The starting design is a nanobody directed at an actinomycete sigma factor, or possibly one domain of it. All structures and outcomes described here are computed predictions that no experiment has tested.

Target sequence: MAGSLQRPSEVRGGDSAAIRDESSRSLTDSDWQTHRAAVYGVAYRILGTVTEAEDVTQEVWLRVATVDISAVRDLRAWLVTLSARTSYN

Starting nanobody, numbered sequentially along the chain: QVQLQESGGGLVQAGGSLRLSCAASGNTFSNLVIGWYRQAPGKEREFVAGIRGSRTVYADSVKGRFTISRDNAKNTVYLQMNSLKPEDTAVYYCAARDESTQRLYWGQGTQVTVSS

The two are predicted to dock like this:
Amino acid sequence: MAGSLQRPSEVRGGDSAAIRDESSRSLTDSDWQTHRAAVYGVAYRILGTVTEAEDVTQEVWLRVATVDISAVRDLRAWLVTLSARTSYN
Amino acid sequence: QVQLQESGGGLVQAGGSLRLSCAASGNTFSNLVIGWYRQAPGKEREFVAGIRGSRTVYADSVKGRFTISRDNAKNTVYLQMNSLKPEDTAVYYCAARDESTQRLYWGQGTQVTVSS
């Protein structure tokens, strides 16, 4: 399931300035694969150990797996921010 | 491939308790990061609790009331739910991520209904 790009909304007549479909979407496996190294890297830079960075990485994933990301403009930046916040806890 | 089966849902009065079980089969259980999620009618599926090894995490709305635990001999994760509220009414889903492949697997869900 693609979580970041969506098809144009159903636009009757083709001349509406309608915004794309507002249906909710969640982080896909592909999204996570793309960004997990950045989540880990931030956690490692703050915490300094592999074990702690791995724990933070999976905690971030657990918390975000079903979050509606349709309004997230920069998925990488959002995930990195969460990683940093979780790490500084 | 991982298969997950939830059980233990049902009807309970407010203030009561239930224990949910998530039995995992397929991959090595020790590779799994397991979480519980829930979805109430008309709402988004939301995180409840998760476990990796001995580390546990909880959503703020359930801290102090719910406890996640694991039994490696039975390849099962439990969610002990105490002091239940009508707001806890939802379908509860078990999810697992295999740390070696990063794939996410879902169970079919079990209904929990808390009556006032």
């Amino acid at each position: 399931m693609a979580g970041s790009l969506q098809r144009p909304s159903e636009v009757r007549g083709g001349d509406s300035a309608a915004i794309r479909d507002e249906s909710s979407r969640s982080l896909t496996d592909s999204d996570w694969q793309t960004h997990r190294a950045a989540v880990y890297g931030v956690a490692y830079r703050i915490l300094g150990t592999v074990t702690e960075a791995e724990d933070v990485t999976q905690e971030v994933w657990l918390r975000v797996a079903t979050v509606d990301i349709s309004a997230v403009r920069d998925l990488r930046a959002w995930l990195v921010t969460l990683s940093a916040r979780t790490s500084y806890n | 491939q991982v298969q997950l089966q939830e059980s233990g849902g049902g009807l309970v009065q407010a203030g009561g308790s239930l224990r949910l079980s998530c039995a995992a089969s397929g991959n090595t259980f020790s590779n799994l990061v397991i979480g519980w999620y829930r979805q109430a009618p008309g709402k988004e599926r939301e995180f409840v609790a998760g476990i990796r090894g001995s580390r546990t995490v909880y959503a703020d709305s359930v801290k102090g009331r719910f406890t996640i635990s694991r039994d490696n001999a039975k390849n099962t994760v439990y969610l002990q739910m105490n002091s239940l509220k009508p707001e806890d009414t939802a379908v509860y889903y078990c999810a697992a991520r295999d740390e070696s492949t990063q794939r996410l697997y879902w169970g079919q869900g079990t209904q929990v209904t808390v009556s006032s």

The nanobody sits on a mostly helical surface. Its CDR1 residue Val33 and framework residues Tyr37, Phe47 and Trp106 cover a patch that includes target Leu62, Ala65 and Thr66. In CDR2, Arg52 and Arg55 form salt bridges in the acidic region around target Glu54 and Asp55, while CDR3 reaches target Trp32, Gln33, Arg36 and Trp61. Each mutant is compared with its parent, the best design up to that point.

The first mutant changes arginine 97 to aspartate and threonine 101 to histidine in CDR3. Arg97 lies against target Trp32 and Trp61, and Thr101 makes a backbone hydrogen bond with target Gln33. The mutant ranks far lower and has no reliable pose. A short carboxylate probably covers the tryptophans poorly, although the histidine may share the blame.

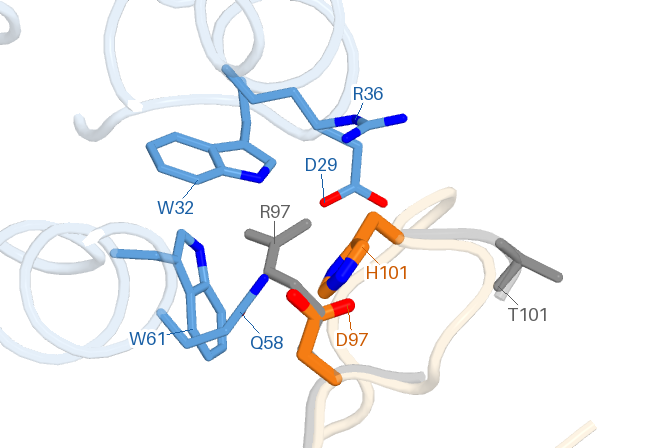
Arginine 97 to aspartate and threonine 101 to histidine are overlaid on the parent's pose near target Trp32, Arg36 and Trp61, with old side chains gray, new ones orange and target residues blue. Throughout, dashed lines are the polar contacts of just the one model drawn; some don't hold up in repeat predictions, and the text doesn't count them.

In CDR1, valine 33 to histidine is paired with isoleucine 34 to tryptophan. Val33 rests on target Gln58 and Leu62, whereas Ile34 only grazes that leucine. Predicted binding is much weaker, and the model cannot place the nanobody with confidence. Both replacements add bulk, so crowding is plausible.

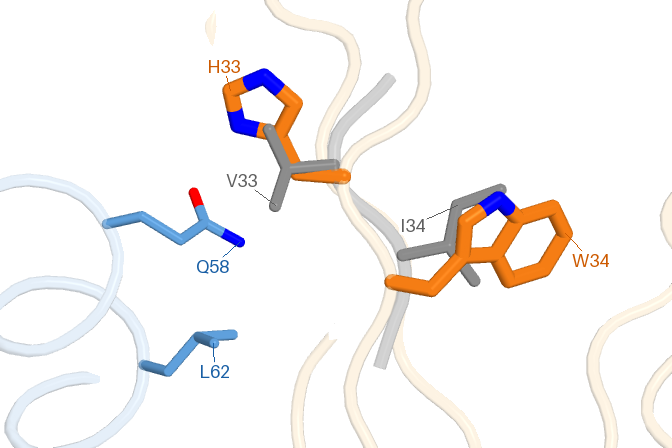
Valine 33 to histidine and isoleucine 34 to tryptophan are shown with target Gln58 and Leu62.

Valine 33 to phenylalanine, made alone, alters the same contact with target Gln58 and Leu62. This mutant ranks far below the parent, with no dependable pose. Since the side chain remains hydrophobic, its size or shape is the likely problem.

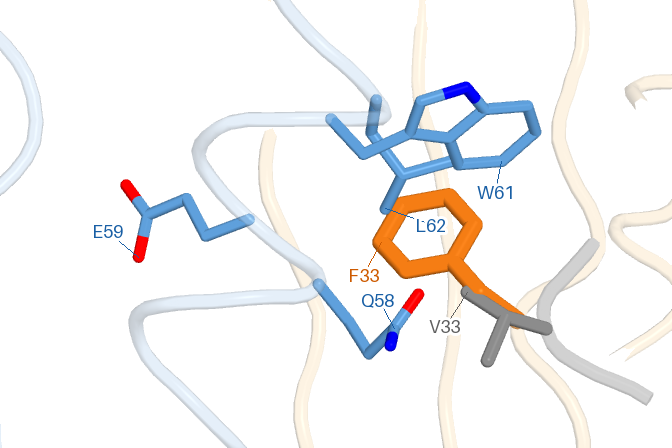
Valine 33 to phenylalanine is overlaid on the parent's pose beside target Gln58, Trp61 and Leu62.

The next mutant combines glycine 50 to serine with tyrosine 58 to tryptophan in CDR2. Gly50 brushes target Leu62, and Tyr58 has a backbone hydrogen bond with target Arg63. It is predicted to bind far more weakly, and its placement is uncertain. Either larger residue might obstruct a close approach to the helix.

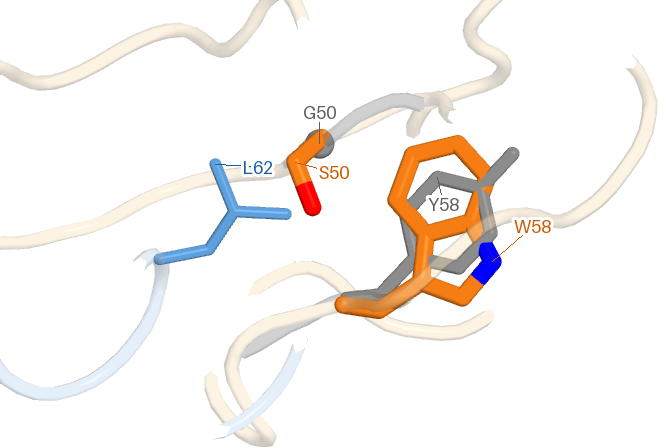
Glycine 50 to serine and tyrosine 58 to tryptophan are overlaid on the parent's pose near target Leu62.

Isoleucine 51 to leucine changes a CDR2 residue that has no consistent contact with the target. The result ranks lower. Leu51 just reaches target Leu62, the pose shifts, and binder Arg97 comes off target Trp32. The effect may be indirect, through the way this side chain supports the loop.

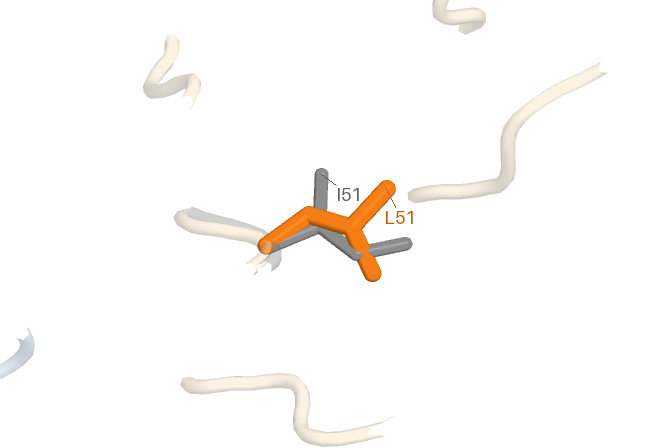
Isoleucine 51 to leucine is shown with the parent overlaid on the new pose and no target residue close enough to draw.

Threonine 101 to leucine revisits the CDR3 residue whose backbone bonds with target Gln33. Predicted binding weakens. Leu101 has no lasting target contact, and binder Arg97 again leaves target Trp32, suggesting that threonine helps to hold the loop in a suitable shape.

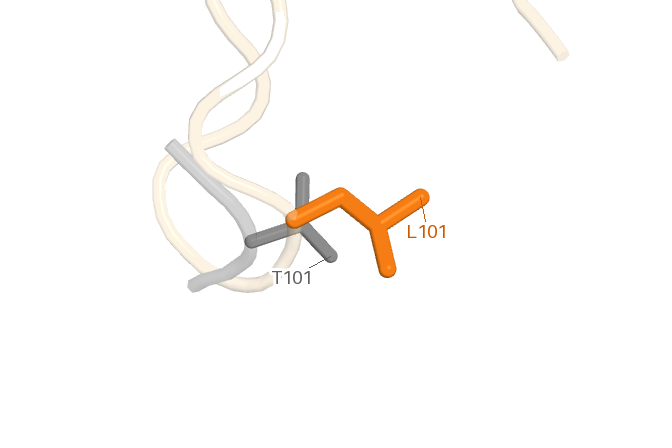
Threonine 101 to leucine is shown with no target residue near enough to draw.

Glycine 35 to alanine in CDR1 accompanies leucine 104 to tryptophan in CDR3. Gly35 lightly touches target Leu62, and Leu104 sits against target Trp61. The pair ranks much lower and yields no trustworthy pose. The added volume may fit badly at either site.

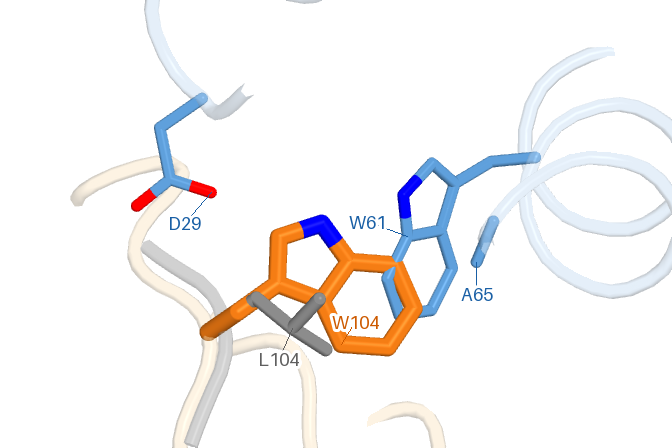
Leucine 104 to tryptophan is overlaid on the parent's pose among target Asp29, Trp61 and Ala65.

Glutamine 102 to glycine removes a CDR3 side chain from a position that hydrogen-bonds to target Trp32 and leans on target Gln33 and Arg36. The mutant is predicted to bind more weakly. Gly102 only skims target Asp29, Gln33 and Trp61, and binder Arg97 loses target Trp32. A side chain here appears to anchor the loop.

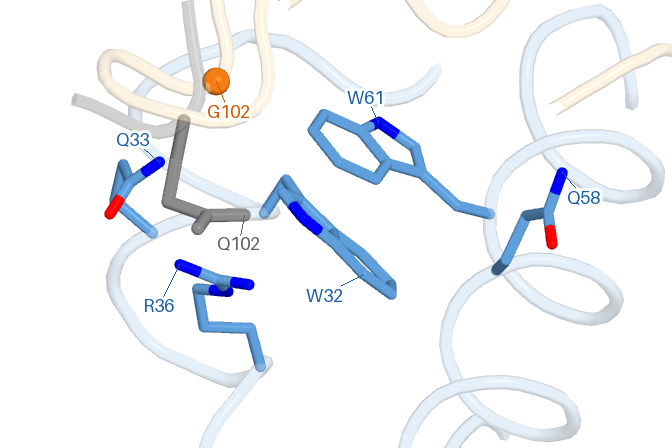
Glutamine 102 to glycine is shown near target Trp32, Gln33 and Arg36.

Another mutant joins serine 30 to arginine with glutamine 102 to aspartate. Ser30, in CDR1, has no regular target contact, while Gln102 meets target Trp32, Gln33 and Arg36. This mutant ranks higher and becomes the parent, carrying both replacements forward. Asp102 stays against the same residues and adds a salt bridge to target Arg36, and binder Glu99 now rests on target Gln58. Arg30 makes no steady contact, so the charge pairing is the likelier explanation, though neither replacement is tested alone.

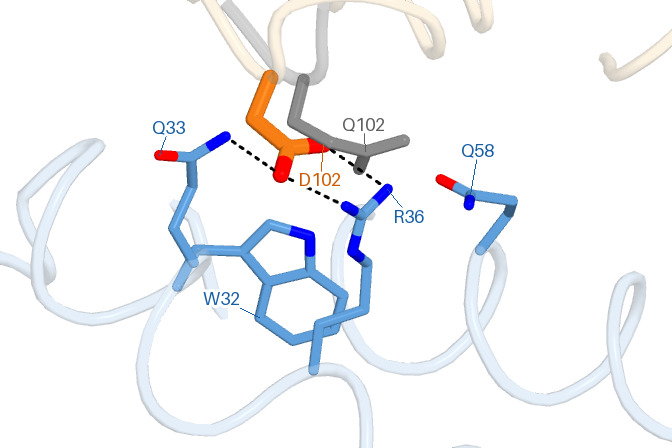
Glutamine 102 to aspartate is shown with target Trp32, Gln33 and Arg36.

Leucine 104 to phenylalanine puts an aromatic ring at the position touching target Trp61. It ranks below the new parent. Phe104 lies against target Ala65 instead, the pose moves, and binder Thr101 loses its backbone bond with target Gln33. The rigid ring seems unable to occupy the leucine's place.

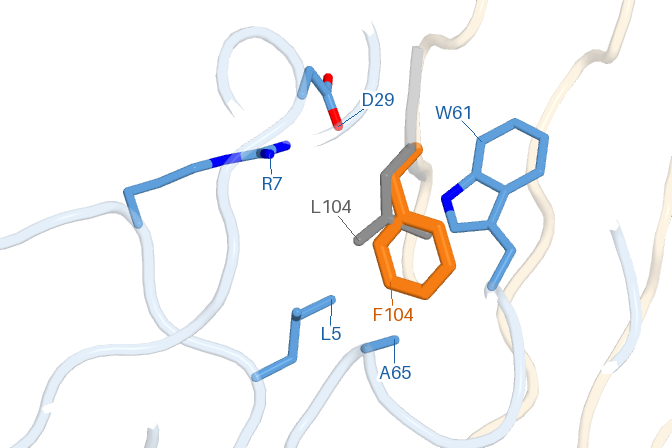
Leucine 104 to phenylalanine is shown with target Asp29, Trp61 and Ala65.

Valine 33 to isoleucine is then combined with aspartate 102 to glycine. In this parent Val33 touches target Gln58, Trp61 and Leu62, and Asp102 pairs with target Arg36. Predicted binding is far weaker. The nanobody adopts a different pose, with Ile33 on target Trp61 and Ala65 and Gly102 out of steady contact. Losing the salt bridge and enlarging the valine could both contribute.

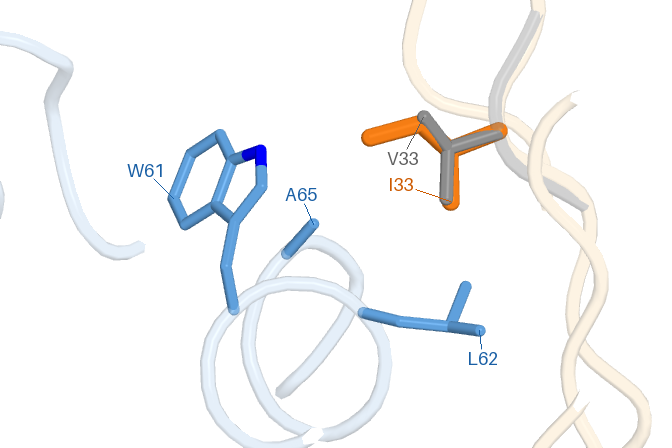
Valine 33 to isoleucine is shown with the parent overlaid on the new pose, near target Trp61, Leu62 and Ala65.

The next pair is arginine 55 to lysine and leucine 104 to arginine. Arg55 lies on target Asp55 and bridges to target Glu59, while Leu104 contacts target Trp61. The mutant ranks far lower, and no pose emerges with confidence, leaving no contacts from which to judge either replacement.

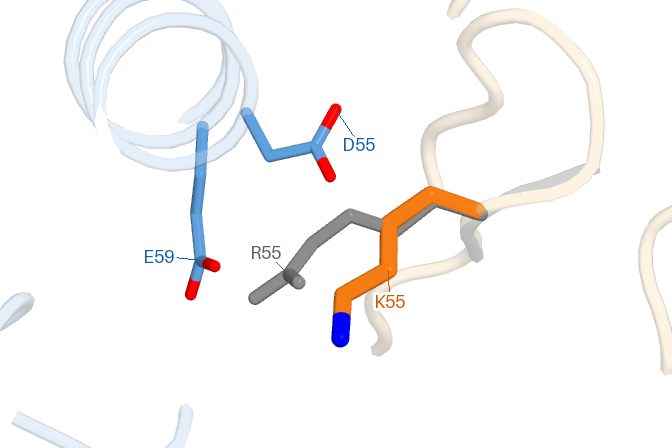
Arginine 55 to lysine is overlaid on the parent's pose beside target Asp55 and Glu59.

Leucine 104 to arginine is also made with valine 57 to tryptophan in CDR2. The old residues touch target Trp61 and Glu59, respectively. This combination is predicted to bind more tightly, and both replacements pass into the new parent. Trp57 spreads across target Asp55, Glu59 and Leu62 and hydrogen-bonds to that glutamate. Arg104 keeps target Trp61, makes a salt bridge and a backbone hydrogen bond with target Asp29, and bonds to the backbones of target Leu27 and Ala65. These gains apparently outweigh the contacts that binder Arg52, Arg55 and Thr101 give up, but the credit cannot be divided. Arginine at 104 is evidently tolerable, which casts suspicion on the lysine in the previous mutant.

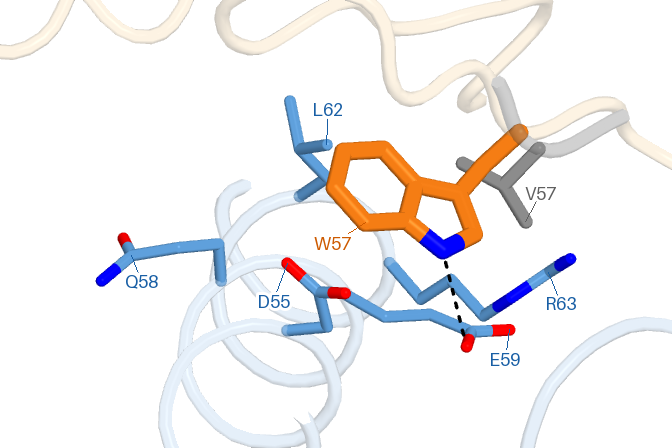
Valine 57 to tryptophan is shown with target Asp55, Glu59 and Leu62.

Valine 33 to tryptophan comes with arginine 55 to lysine. Val33 sits on target Gln58 and Leu62, and Arg55 now bridges to target Asp55. The mutant falls far below the parent in rank. Trp33 reaches target Trp61 as well, but Lys55 touches target Asp55 without a salt bridge, and binder Arg52 loses its bridges to target Glu54 and Asp55. The bulky ring, the lysine or both may pull CDR2 away from its acidic partners.

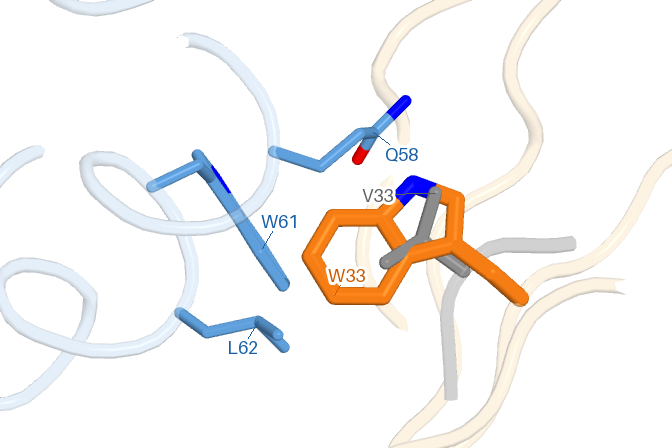
Valine 33 to tryptophan is shown with target Gln58, Trp61 and Leu62.

Tyrosine 58 to glutamate and aspartate 102 to leucine alter the residues that bond with target Arg63 and Arg36, respectively. Much weaker binding is predicted. Glu58 makes only marginal contact with target Arg63 despite its opposite charge, and Leu102 lies on target Gln33 and Arg36 but cannot form a salt bridge. Either lost polar interaction could account for the drop.

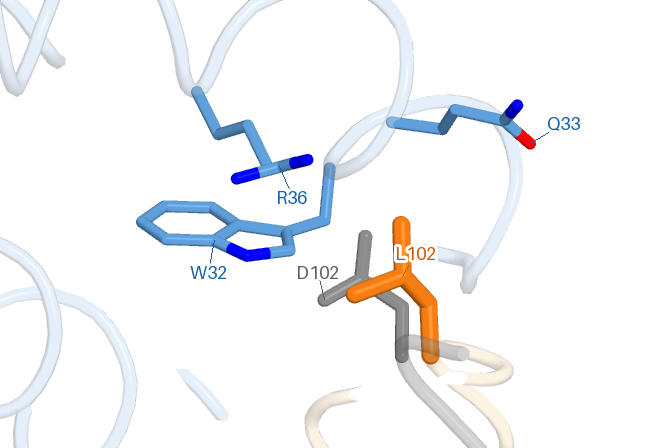
Aspartate 102 to leucine is shown with target Trp32, Gln33 and Arg36.

Arginine 104 to serine shortens the residue that engages target Leu27, Asp29, Trp61 and Ala65. The mutant ranks higher and takes over as parent. Ser104 still touches target Trp61 and hydrogen-bonds to target Asp29 through both backbone and side chain. Binder Arg97 takes up the salt bridge to that aspartate and is no longer near the like-charged target Arg36, although it and binder Glu99 lose hydrogen bonds to target Gln58. Binder Tyr37 and Arg52 regain contact with target Leu62 and Glu54, respectively. A small polar residue probably lets its neighbors settle better.

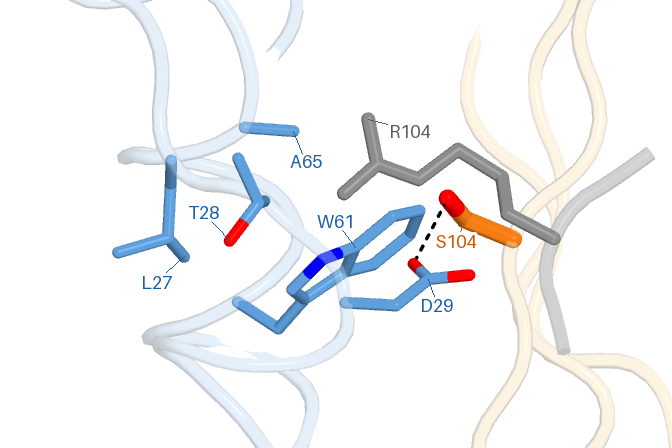
Arginine 104 to serine is shown with target Leu27, Asp29, Trp61 and Ala65.

Tyrosine 58 to methionine is made together with serine 104 to proline. Tyr58 bonds through its backbone with target Arg63, and Ser104 bonds with target Asp29. The prediction is for weaker binding. Met58 scarcely meets target Arg63, Pro104 touches target Asp29 without hydrogen bonding, and binder Asp102 loses a backbone bond with target Gln33. Proline has neither a hydroxyl nor a backbone NH to donate, a plausible cause, though the methionine may also matter.

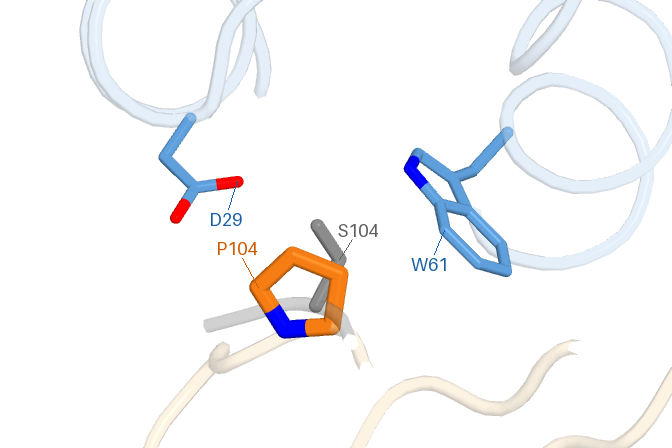
Serine 104 to proline is shown with target Asp29 and Trp61.

Glutamate 99 to threonine and arginine 103 to lysine both lie in CDR3. Glu99 rests on target Gln58, and Arg103 grazes target Asp29 and Gln33. The rank is essentially unchanged, and the parent is retained. Thr99 and Lys103 make only faint contact, with target Gln58 and Asp29, respectively. Elsewhere, new packing by binder Val33 and Trp57 may offset losses that include the salt bridge from binder Arg97.

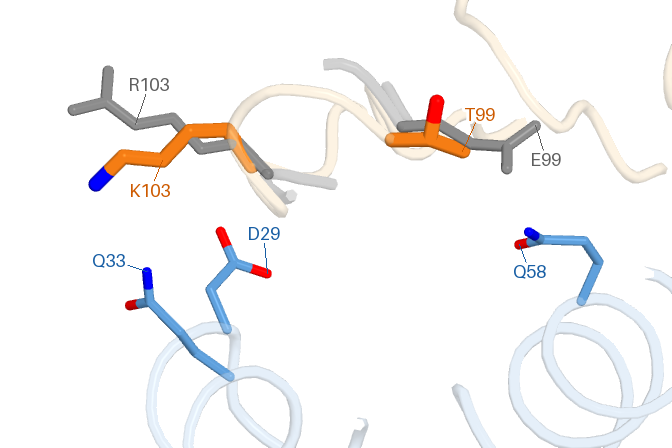
Glutamate 99 to threonine and arginine 103 to lysine are shown with target Asp29, Gln33 and Gln58.

Arginine 97 to leucine removes the charge from a residue that bridges to target Asp29 and lies on target Trp32 and Trp61. Predicted binding stays about level, so the replacement is not kept. Leu97 preserves the tryptophan contacts, and the backbone bond with target Gln33 passes from binder Asp102 to Thr101. Covering the rings seems to matter more than charge here, consistent with the poor rank of the mutant containing Asp97.

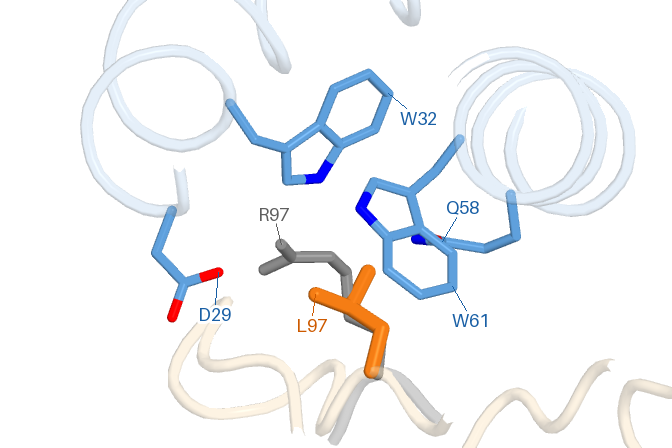
Arginine 97 to leucine is shown with target Asp29, Trp32 and Trp61.

The best design overall carries serine 30 to arginine, valine 57 to tryptophan, glutamine 102 to aspartate and leucine 104 to serine, the last reached by way of arginine. It ranks far above the starting design, and its interface is predicted with confidence.

Final sequence: QVQLQESGGGLVQAGGSLRLSCAASGNTFRNLVIGWYRQAPGKEREFVAGIRGSRTWYADSVKGRFTISRDNAKNTVYLQMNSLKPEDTAVYYCAARDESTDRSYWGQGTQVTVSS

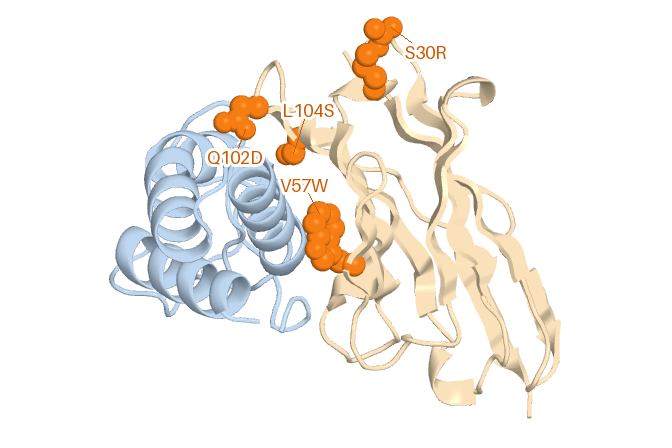
The final complex is shown with the target pale blue, the binder pale orange and side chains that differ from the start as orange spheres.

For this target, the predictions favor a close-fitting hydrophobic center bordered by matched polar groups. Binder Val33, Tyr37 and Phe47 cover target Leu62, with binder Arg45 and Trp106 on target Thr66, although these framework positions are never varied. In CDR2, the favored arrangement has arginines at 52 and 55 facing the target's acidic residues, tryptophan at 57 across target Glu59, and tyrosine at 58 beside target Arg63. CDR3 does best with a side chain at 97 that can cover target Trp32 and Trp61, either arginine or leucine, an aspartate at 102 opposite target Arg36, and a small hydrogen-bond donor at 104 for target Asp29. Binder positions 99 and 103 appear more permissive.

The predictions disfavor enlarging binder Val33, placing a bulky aromatic at 104, removing the side chain at 102, and substituting leucine for Ile51 or Thr101. Lysine at 55, proline at 104, aspartate at 97, leucine at 102 and replacements of Tyr58 also warrant caution, although each appears only alongside another change.